Tuning a minibinder against a PIN domain

The starting design was an 86-residue helical minibinder aimed at a PIN domain-containing protein from Actinomycetes. The model could not settle on how it sat against the target, so it began without any dependable contacts. All structures and changes in binding described here came from computation, not experiment.

Target sequence: MTFGAVLDANVLVPVALADTLLGAAEAGLFRPLWSGRILAEVRSAVLRVRPELAPARVDARLHAMNAAFEDALVTGWEPLVDGIVLGDDPDDRHVVATALRGGAEAVVTSNLSDFPEPAMTGLGLHAVSADDFLLDLADLDSDAMLAVVRRQAAVKTRPPLTVGDVLAALARAGVPRFAAHVRAIVV

Starting binder: RRNLERYLFLMFIYRVKRYLKDGDDERLLRFLLRLRRRISSRELRRFFRRFNRRYGDSDIGRELSRFIRDNPPQIFDDPDDFFDDD

The two are predicted to dock like this:
Amino acid sequence: MTFGAVLDANVLVPVALADTLLGAAEAGLFRPLWSGRILAEVRSAVLRVRPELAPARVDARLHAMNAAFEDALVTGWEPLVDGIVLGDDPDDRHVVATALRGGAEAVVTSNLSDFPEPAMTGLGLHAVSADDFLLDLADLDSDAMLAVVRRQAAVKTRPPLTVGDVLAALARAGVPRFAAHVRAIVV
Amino acid sequence: RRNLERYLFLMFIYRVKRYLKDGDDERLLRFLLRLRRRISSRELRRFFRRFNRRYGDSDIGRELSRFIRDNPPQIFDDPDDFFDDD
């Protein structure tokens, strides 16, 4: 039995946030889930924000994510889309279909308004902000999350990053309360 | 090594929140009884204590307290609490 969470494309676009979430998954705190369409949306958004990046480099990162998390890629979700009602905008129904097909407990997103709570609870799902999700992981295992952030800083060499630099990037990426929580631990 | 306990506690958090938001006391009770078959009564009490540290002063924590009052918690009755077998 495992806890699975679908990572919406918008939490996978900011590199600092994606690395923290995937670092927590690598540490065994949760199982990440995504679909080919979620990764296609990440690819499109990254290339829009950073048009100087070669598409092959973005593709290599997405491939490495699938290789590192062999059970994360959910297939067979497409037939579920038409049965999902999310309110006014149907564009995120594929994320919910991925969660249903993959047996996820939660959808982690930067935009909760895309996943209205009445619709999500009616489908047996919980939409959660990245900030709240990381705080839940820190409450679960504070030492593990500190180690994730420290390792994230330690592997950067161009430019070299401190833990403080990683936390500042995380705050800018939309998880300021998690960043403040970790900063208070590091002292 | 602690991965199973970590996964069960996250599942506890998110399912307890979901079922309380739905007002689905029957599903919540059924989930807790299934969880009790996988963890000890002591571990389940530990899950509730950790949950209450984070959520006890919130609306969802008050709703959990209401649930416990309304549904006598067979899940907290440890079969081993009847030590008369000793």

Substitutions were always made in the binder, and each mutant was compared with the current lead, the best design up to that point.

The first mutant combined Asp22Gln in the first helix with Arg50Lys in the third, neither position having a known partner. The pair was expected to enhance affinity and became the current lead. A defined pose emerged, with Gln22 packing against the target's Thr121 and hydrogen bonding to its backbone, while Lys50 bonded to the backbone of the target's Asp139. Anchors on separate helices may have helped orient the binder, though neither substitution could be credited alone.

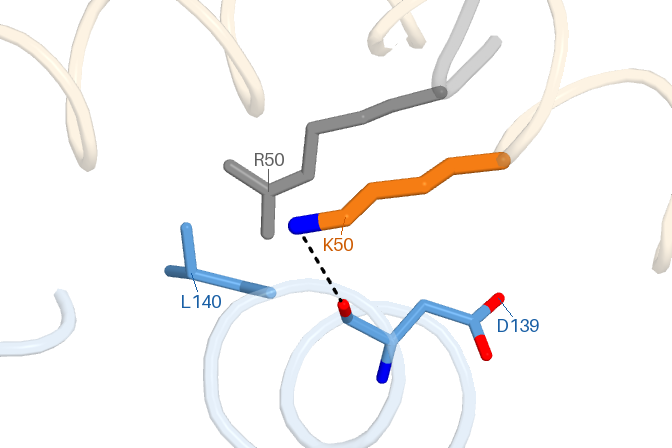
Arg50Lys beside Asp139 and Leu140, with the old side chain in gray, the new one in orange and target residues in blue. Throughout, dashed lines are the polar contacts of just the one model drawn; some don't hold up in repeat predictions, and the text doesn't count them.

Arg18Met replaced a first-helix arginine that formed a salt bridge with the target's Glu105, lay against Thr121 and Gly124, and hydrogen bonded to the Gly124 backbone. Predicted affinity hardly moved, and the lead stayed. Methionine kept the packing without the polar bonds, suggesting that those bonds added little in this design.

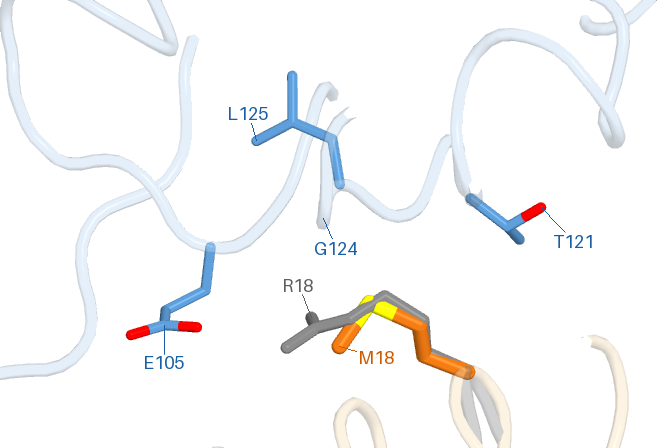
Arg18Met with the target's Glu105, Thr121, Gly124 and Leu125.

Phe9Gln and Lys17Tyr came together, both in the first helix. Phe9 had rested on the target's Asp139 and Leu140, while Lys17 packed and hydrogen bonded against His126. By the model, this mutant was far less likely to bind. It had no reliable pose, perhaps because polar glutamine covered Leu140 poorly or because tyrosine was too bulky beside His126.

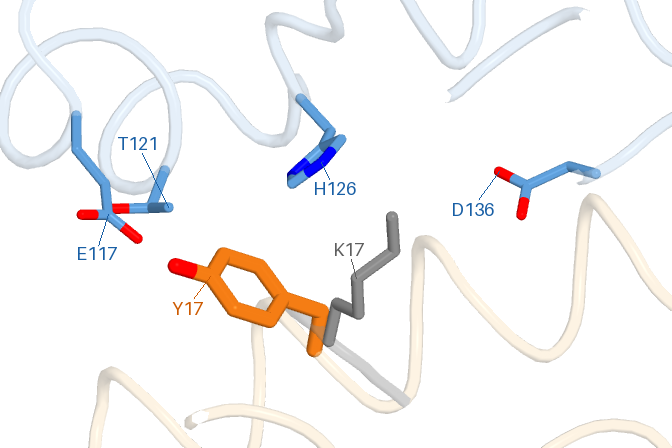
Lys17Tyr, laid onto the earlier design's pose, with the target's Glu117, Thr121, His126 and Asp136.

Tyr55Met removed a third-helix hydroxyl that hydrogen bonded to the target's Asp136. Expected affinity was about the same, so the substitution was not kept. Methionine found no steady partner, and the binder also lost Lys17's packing on His126 and Arg54's bond to the Asp132 backbone. The tyrosine's hydrogen bond appeared dispensable.

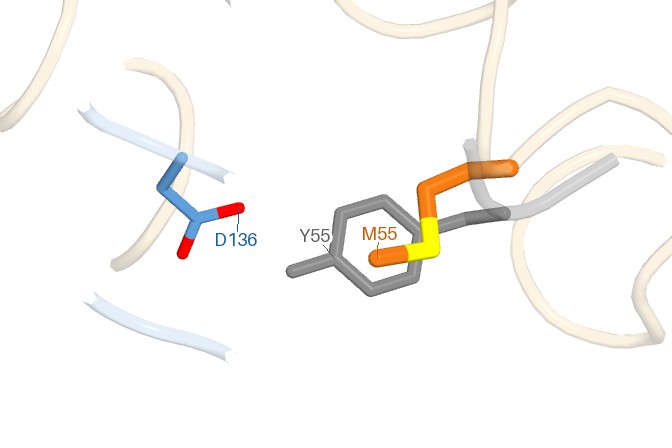
Tyr55Met and the target's Asp136.

Tyr55Asp exchanged that same tyrosine, with its bond to Asp136, for a short acidic residue. This was expected to reduce affinity, and the pose became uncertain. Since neutral methionine had been tolerated, the likely trouble was a negative charge near the target's Asp136 and neighboring aspartates.

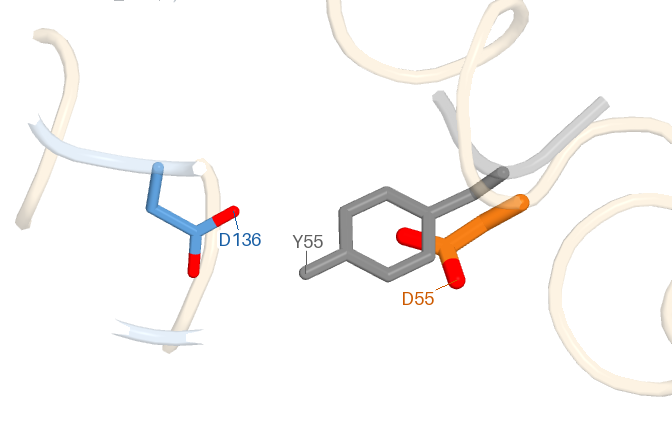
Tyr55Asp and the target's Asp136.

Arg15Glu reversed the charge of a first-helix residue that formed a salt bridge with the target's Glu105. The model made this mutant far more likely to bind, and it took over as lead. Glu15 hydrogen bonded to the target's His126, and the helix's other contacts shifted. Arg6 moved its backbone bond from Ala27 to Gly28, Tyr7 went from Thr2 to Glu105, and Leu10 took over from Ile13 in packing on Asp136. Trading the salt bridge for a histidine partner seemed to seat the whole helix better.

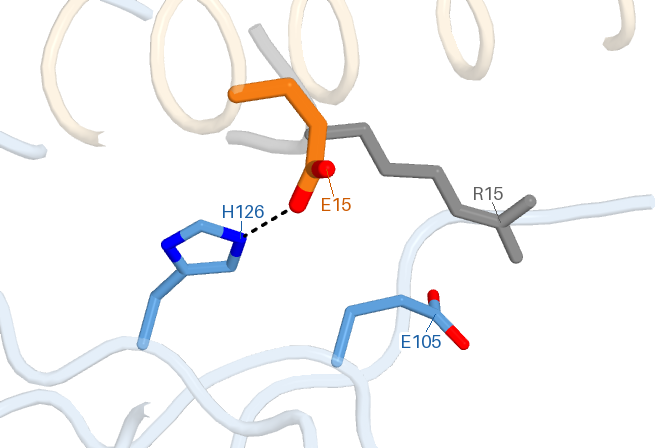
Arg15Glu with the target's Glu105 and His126.

Glu15Asn then put a shorter, neutral side chain in place of the glutamate bonded to His126. A large drop in affinity was predicted. Asparagine only grazed the histidine, and the binder's Arg18 lost the salt bridge it had by now made with Glu117, along with hydrogen bonds to Thr121 and the Leu125 backbone. Glutamate's reach and charge probably both engaged His126 and helped position Arg18, one helical turn away.

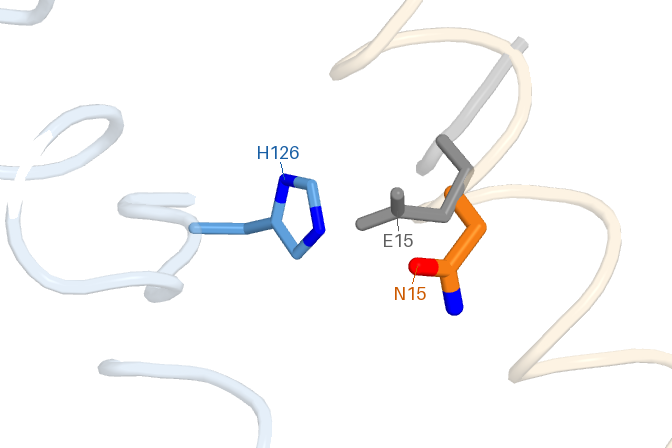
Glu15Asn and the target's His126.

Lys17Arg altered a lysine that, in the current lead, only brushed the target's Asp132. The mutant was about as likely to bind, by the model, and was set aside. Arginine formed a salt bridge with the target's Asp136, but Tyr55 lost its bond to that aspartate, so one interaction may simply have displaced another.

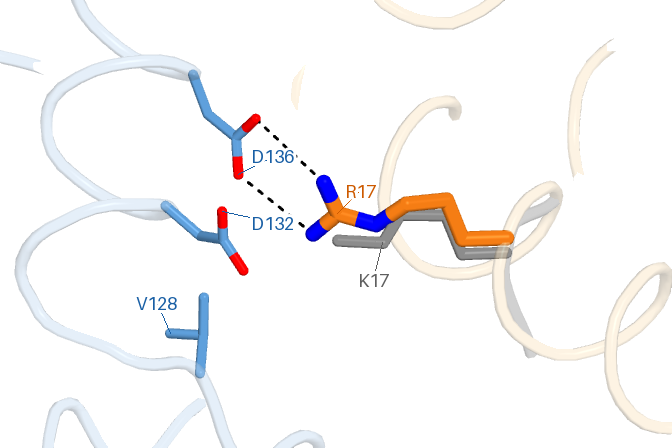
Lys17Arg with the target's Val128, Asp132 and Asp136.

Phe9Leu was paired with Ile13Phe, a turn further along the first helix. Phe9 lay on the target's Asp139 and Leu140, whereas Ile13 scarcely reached Asp136. Together they were expected to reduce affinity sharply, and no clear pose remained. Leucine may have covered too little surface, or the new ring at position 13 may have crowded the interface.

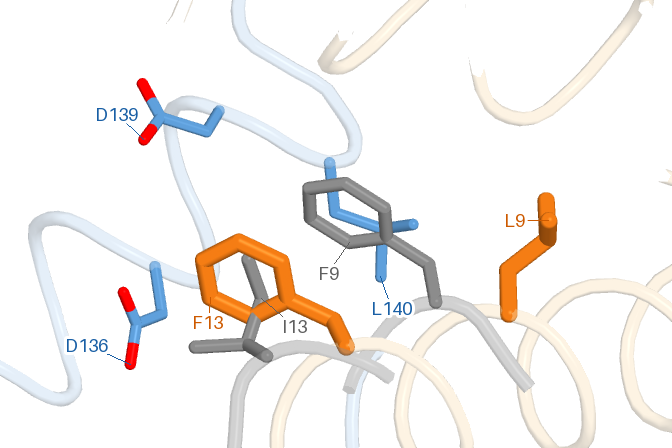
Phe9Leu and Ile13Phe with the target's Asp136, Asp139 and Leu140.

Arg6Met and Arg18Tyr replaced arginines toward opposite ends of the first helix. Arg6 had a salt bridge to the target's Asp141, a bond to the Gly28 backbone, and packing on Leu29 and Leu140. Arg18 paired with Glu117, bonded to Thr121 and the Leu125 backbone, and lay against Thr121 and His126. The mutant was less likely to bind, by the model. Met6 retained only Leu140, Tyr18 merely packed on Glu117 and Thr121, and Gln22 lost its bond to Thr121. The missing polar contacts were a plausible cause, but the blame could not be divided, and position 18 had accepted methionine in an earlier lead.

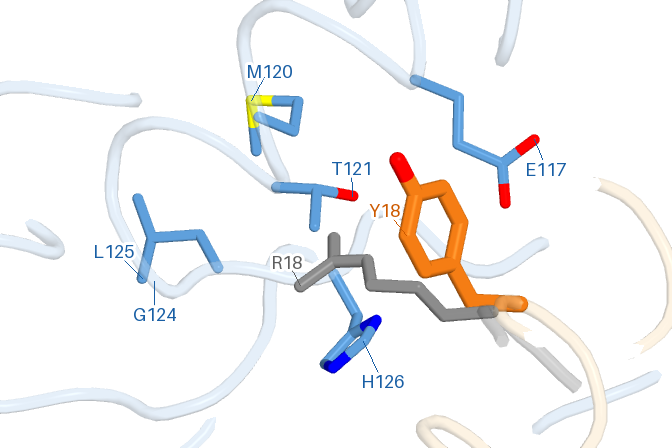
Arg18Tyr with the target's Glu117, Met120, Thr121, Gly124, Leu125 and His126.

Tyr14Asn came with Arg54Lys. In the middle of the first helix, Tyr14 packed on the target's Phe3, His126, Val128 and Asp136, also hydrogen bonding to the last. In the third, Arg54 lay on Leu135 and formed a salt bridge with Asp139. Predicted affinity fell steeply, and the model could no longer place the binder. Small, polar asparagine probably left a hydrophobic patch uncovered, although the lysine could have contributed.

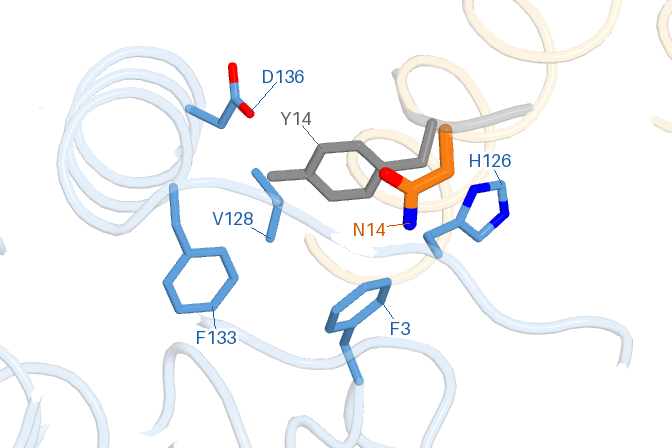
Tyr14Asn, laid onto the earlier design's pose, with the target's Phe3, His126, Val128, Phe133 and Asp136.

Leu10Tyr enlarged a first-helix residue nestled among the target's Phe3, Asp136, Leu137 and Leu140. This alone made binding much less likely, by the model. The pose was lost, suggesting a snug, mostly hydrophobic site with no room for a ring and its hydroxyl.

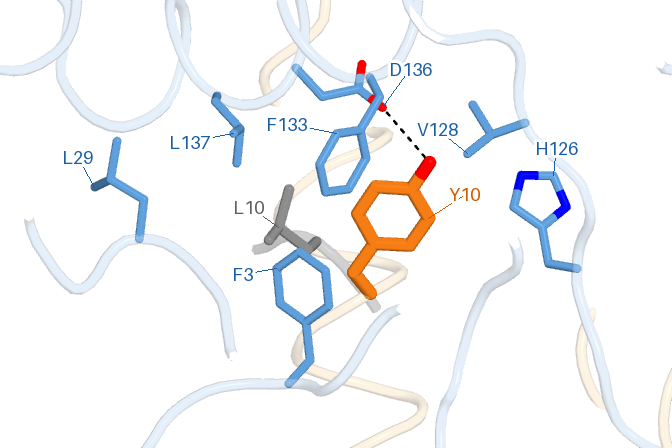
Leu10Tyr with the target's Phe3, Leu29, His126, Val128, Phe133, Asp136 and Leu137.

Asn3Asp and Tyr14Leu were tried together. Asn3, near the binder's N-terminus, made only glancing contact with the target's Met1 and Gly28, while Tyr14 covered Phe3, His126 and Val128 and both packed on and bonded to Asp136. The pair was expected to enhance affinity and became the current lead. Asp3 just skimmed Met1 and Thr2. Leu14 gave up Asp136 but kept the other packing, which suggested that hydrophobic cover mattered more here than the hydroxyl. The contacts did not reveal which substitution brought the gain.

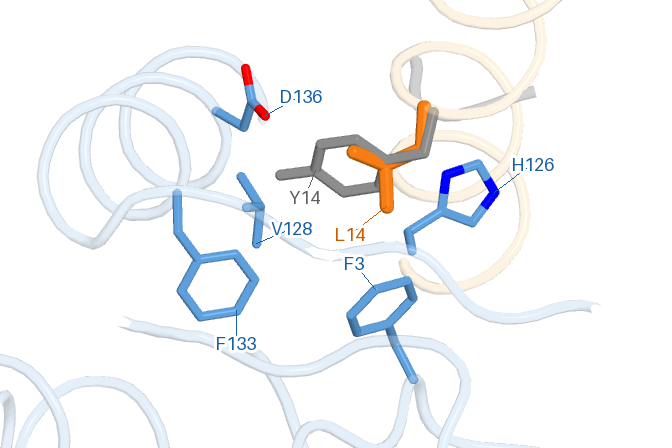
Tyr14Leu with the target's Phe3, His126, Val128, Phe133 and Asp136.

Ile13Val and Lys17Arg changed residues in faint contact with the target's Asp136 and Asp132, respectively. Expected affinity was essentially unchanged, and neither was kept. Valine remained at the margin, and Arg17 again paired with Asp136, a gain perhaps offset by the loss of the Tyr55 bond to Asp136 and the Gln22 bond to Thr121.

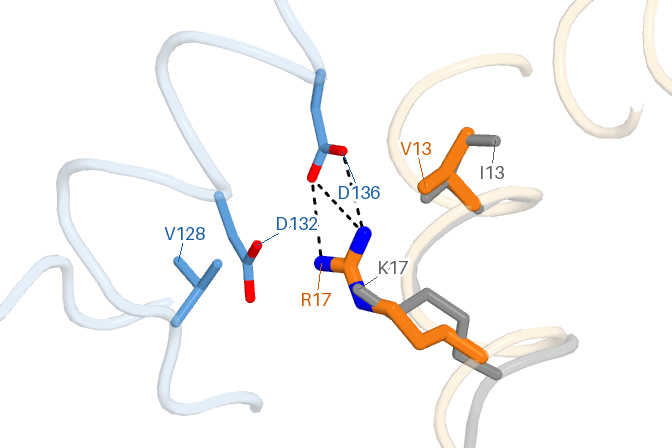
Lys17Arg and Ile13Val with the target's Val128, Asp132 and Asp136.

Lys17Arg was also combined with Lys21Arg. Lys17 lightly touched the target's Asp132, and Lys21, a turn beyond it, had no lasting partner. The model found this mutant neither more nor less likely to bind. Arg21 stayed unengaged, while Arg17 and Arg54 formed salt bridges with Asp136 and Ile13 packed against it. Tyr55 and Gln22 again lost their hydrogen bonds, so the contacts seemed reshuffled without net benefit.

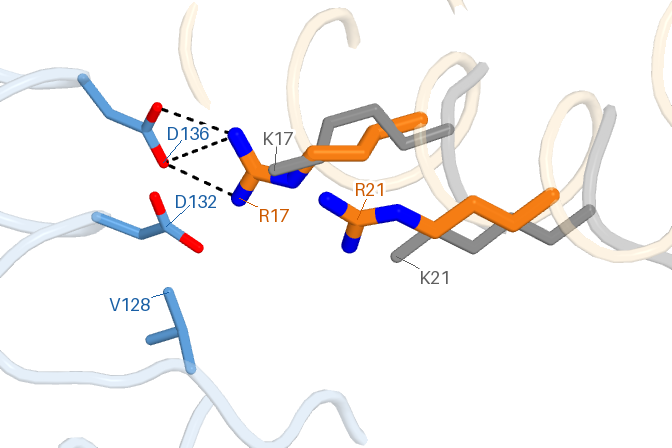
Lys17Arg and Lys21Arg with the target's Val128, Asp132 and Asp136.

The best design overall therefore carried Asn3Asp, Tyr14Leu, Arg15Glu, Asp22Gln and Arg50Lys. It had a confidently modelled interface and was predicted to be far more likely to bind than the starting design.

Final binder: RRDLERYLFLMFILEVKRYLKQGDDERLLRFLLRLRRRISSRELRRFFRKFNRRYGDSDIGRELSRFIRDNPPQIFDDPDDFFDDD

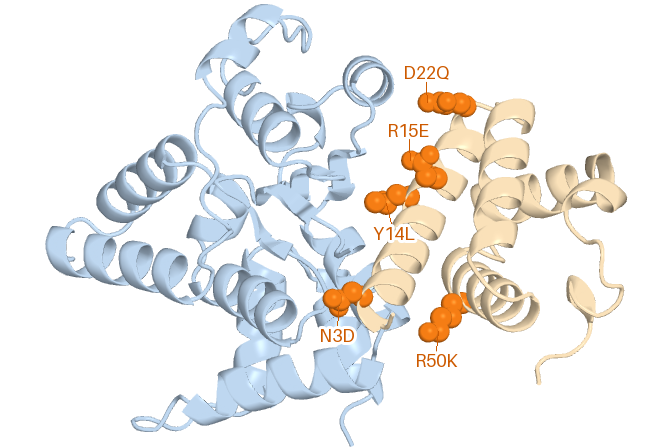
The final complex, with the target in pale blue, the binder in pale orange and side chains that differ from the start as orange spheres.

For this target, the predictions favored a helix with a closely fitted hydrophobic face. The binder's Leu10 and Leu14 covered the patch around the target's Phe3, Val128, Leu137 and Leu140, flanked by Tyr7, Phe9 and Met11. The clearest polar preference was glutamate at position 15, reaching the target's His126. Long polar side chains held the edges, with Arg6 at the target's Asp141, Arg18 at Glu117 and Gln22 at Thr121, while Lys50 and Arg54 from the third helix met Asp139.

The predictions argued against tyrosine at binder position 10, arginine or asparagine at 15, and an acid at 55 facing the target's aspartates. Less certainly, since the evidence came from paired substitutions, they favored keeping Phe9 and avoiding a small polar residue at 14. Adding salt bridges to the target's Asp136 brought no predicted gain.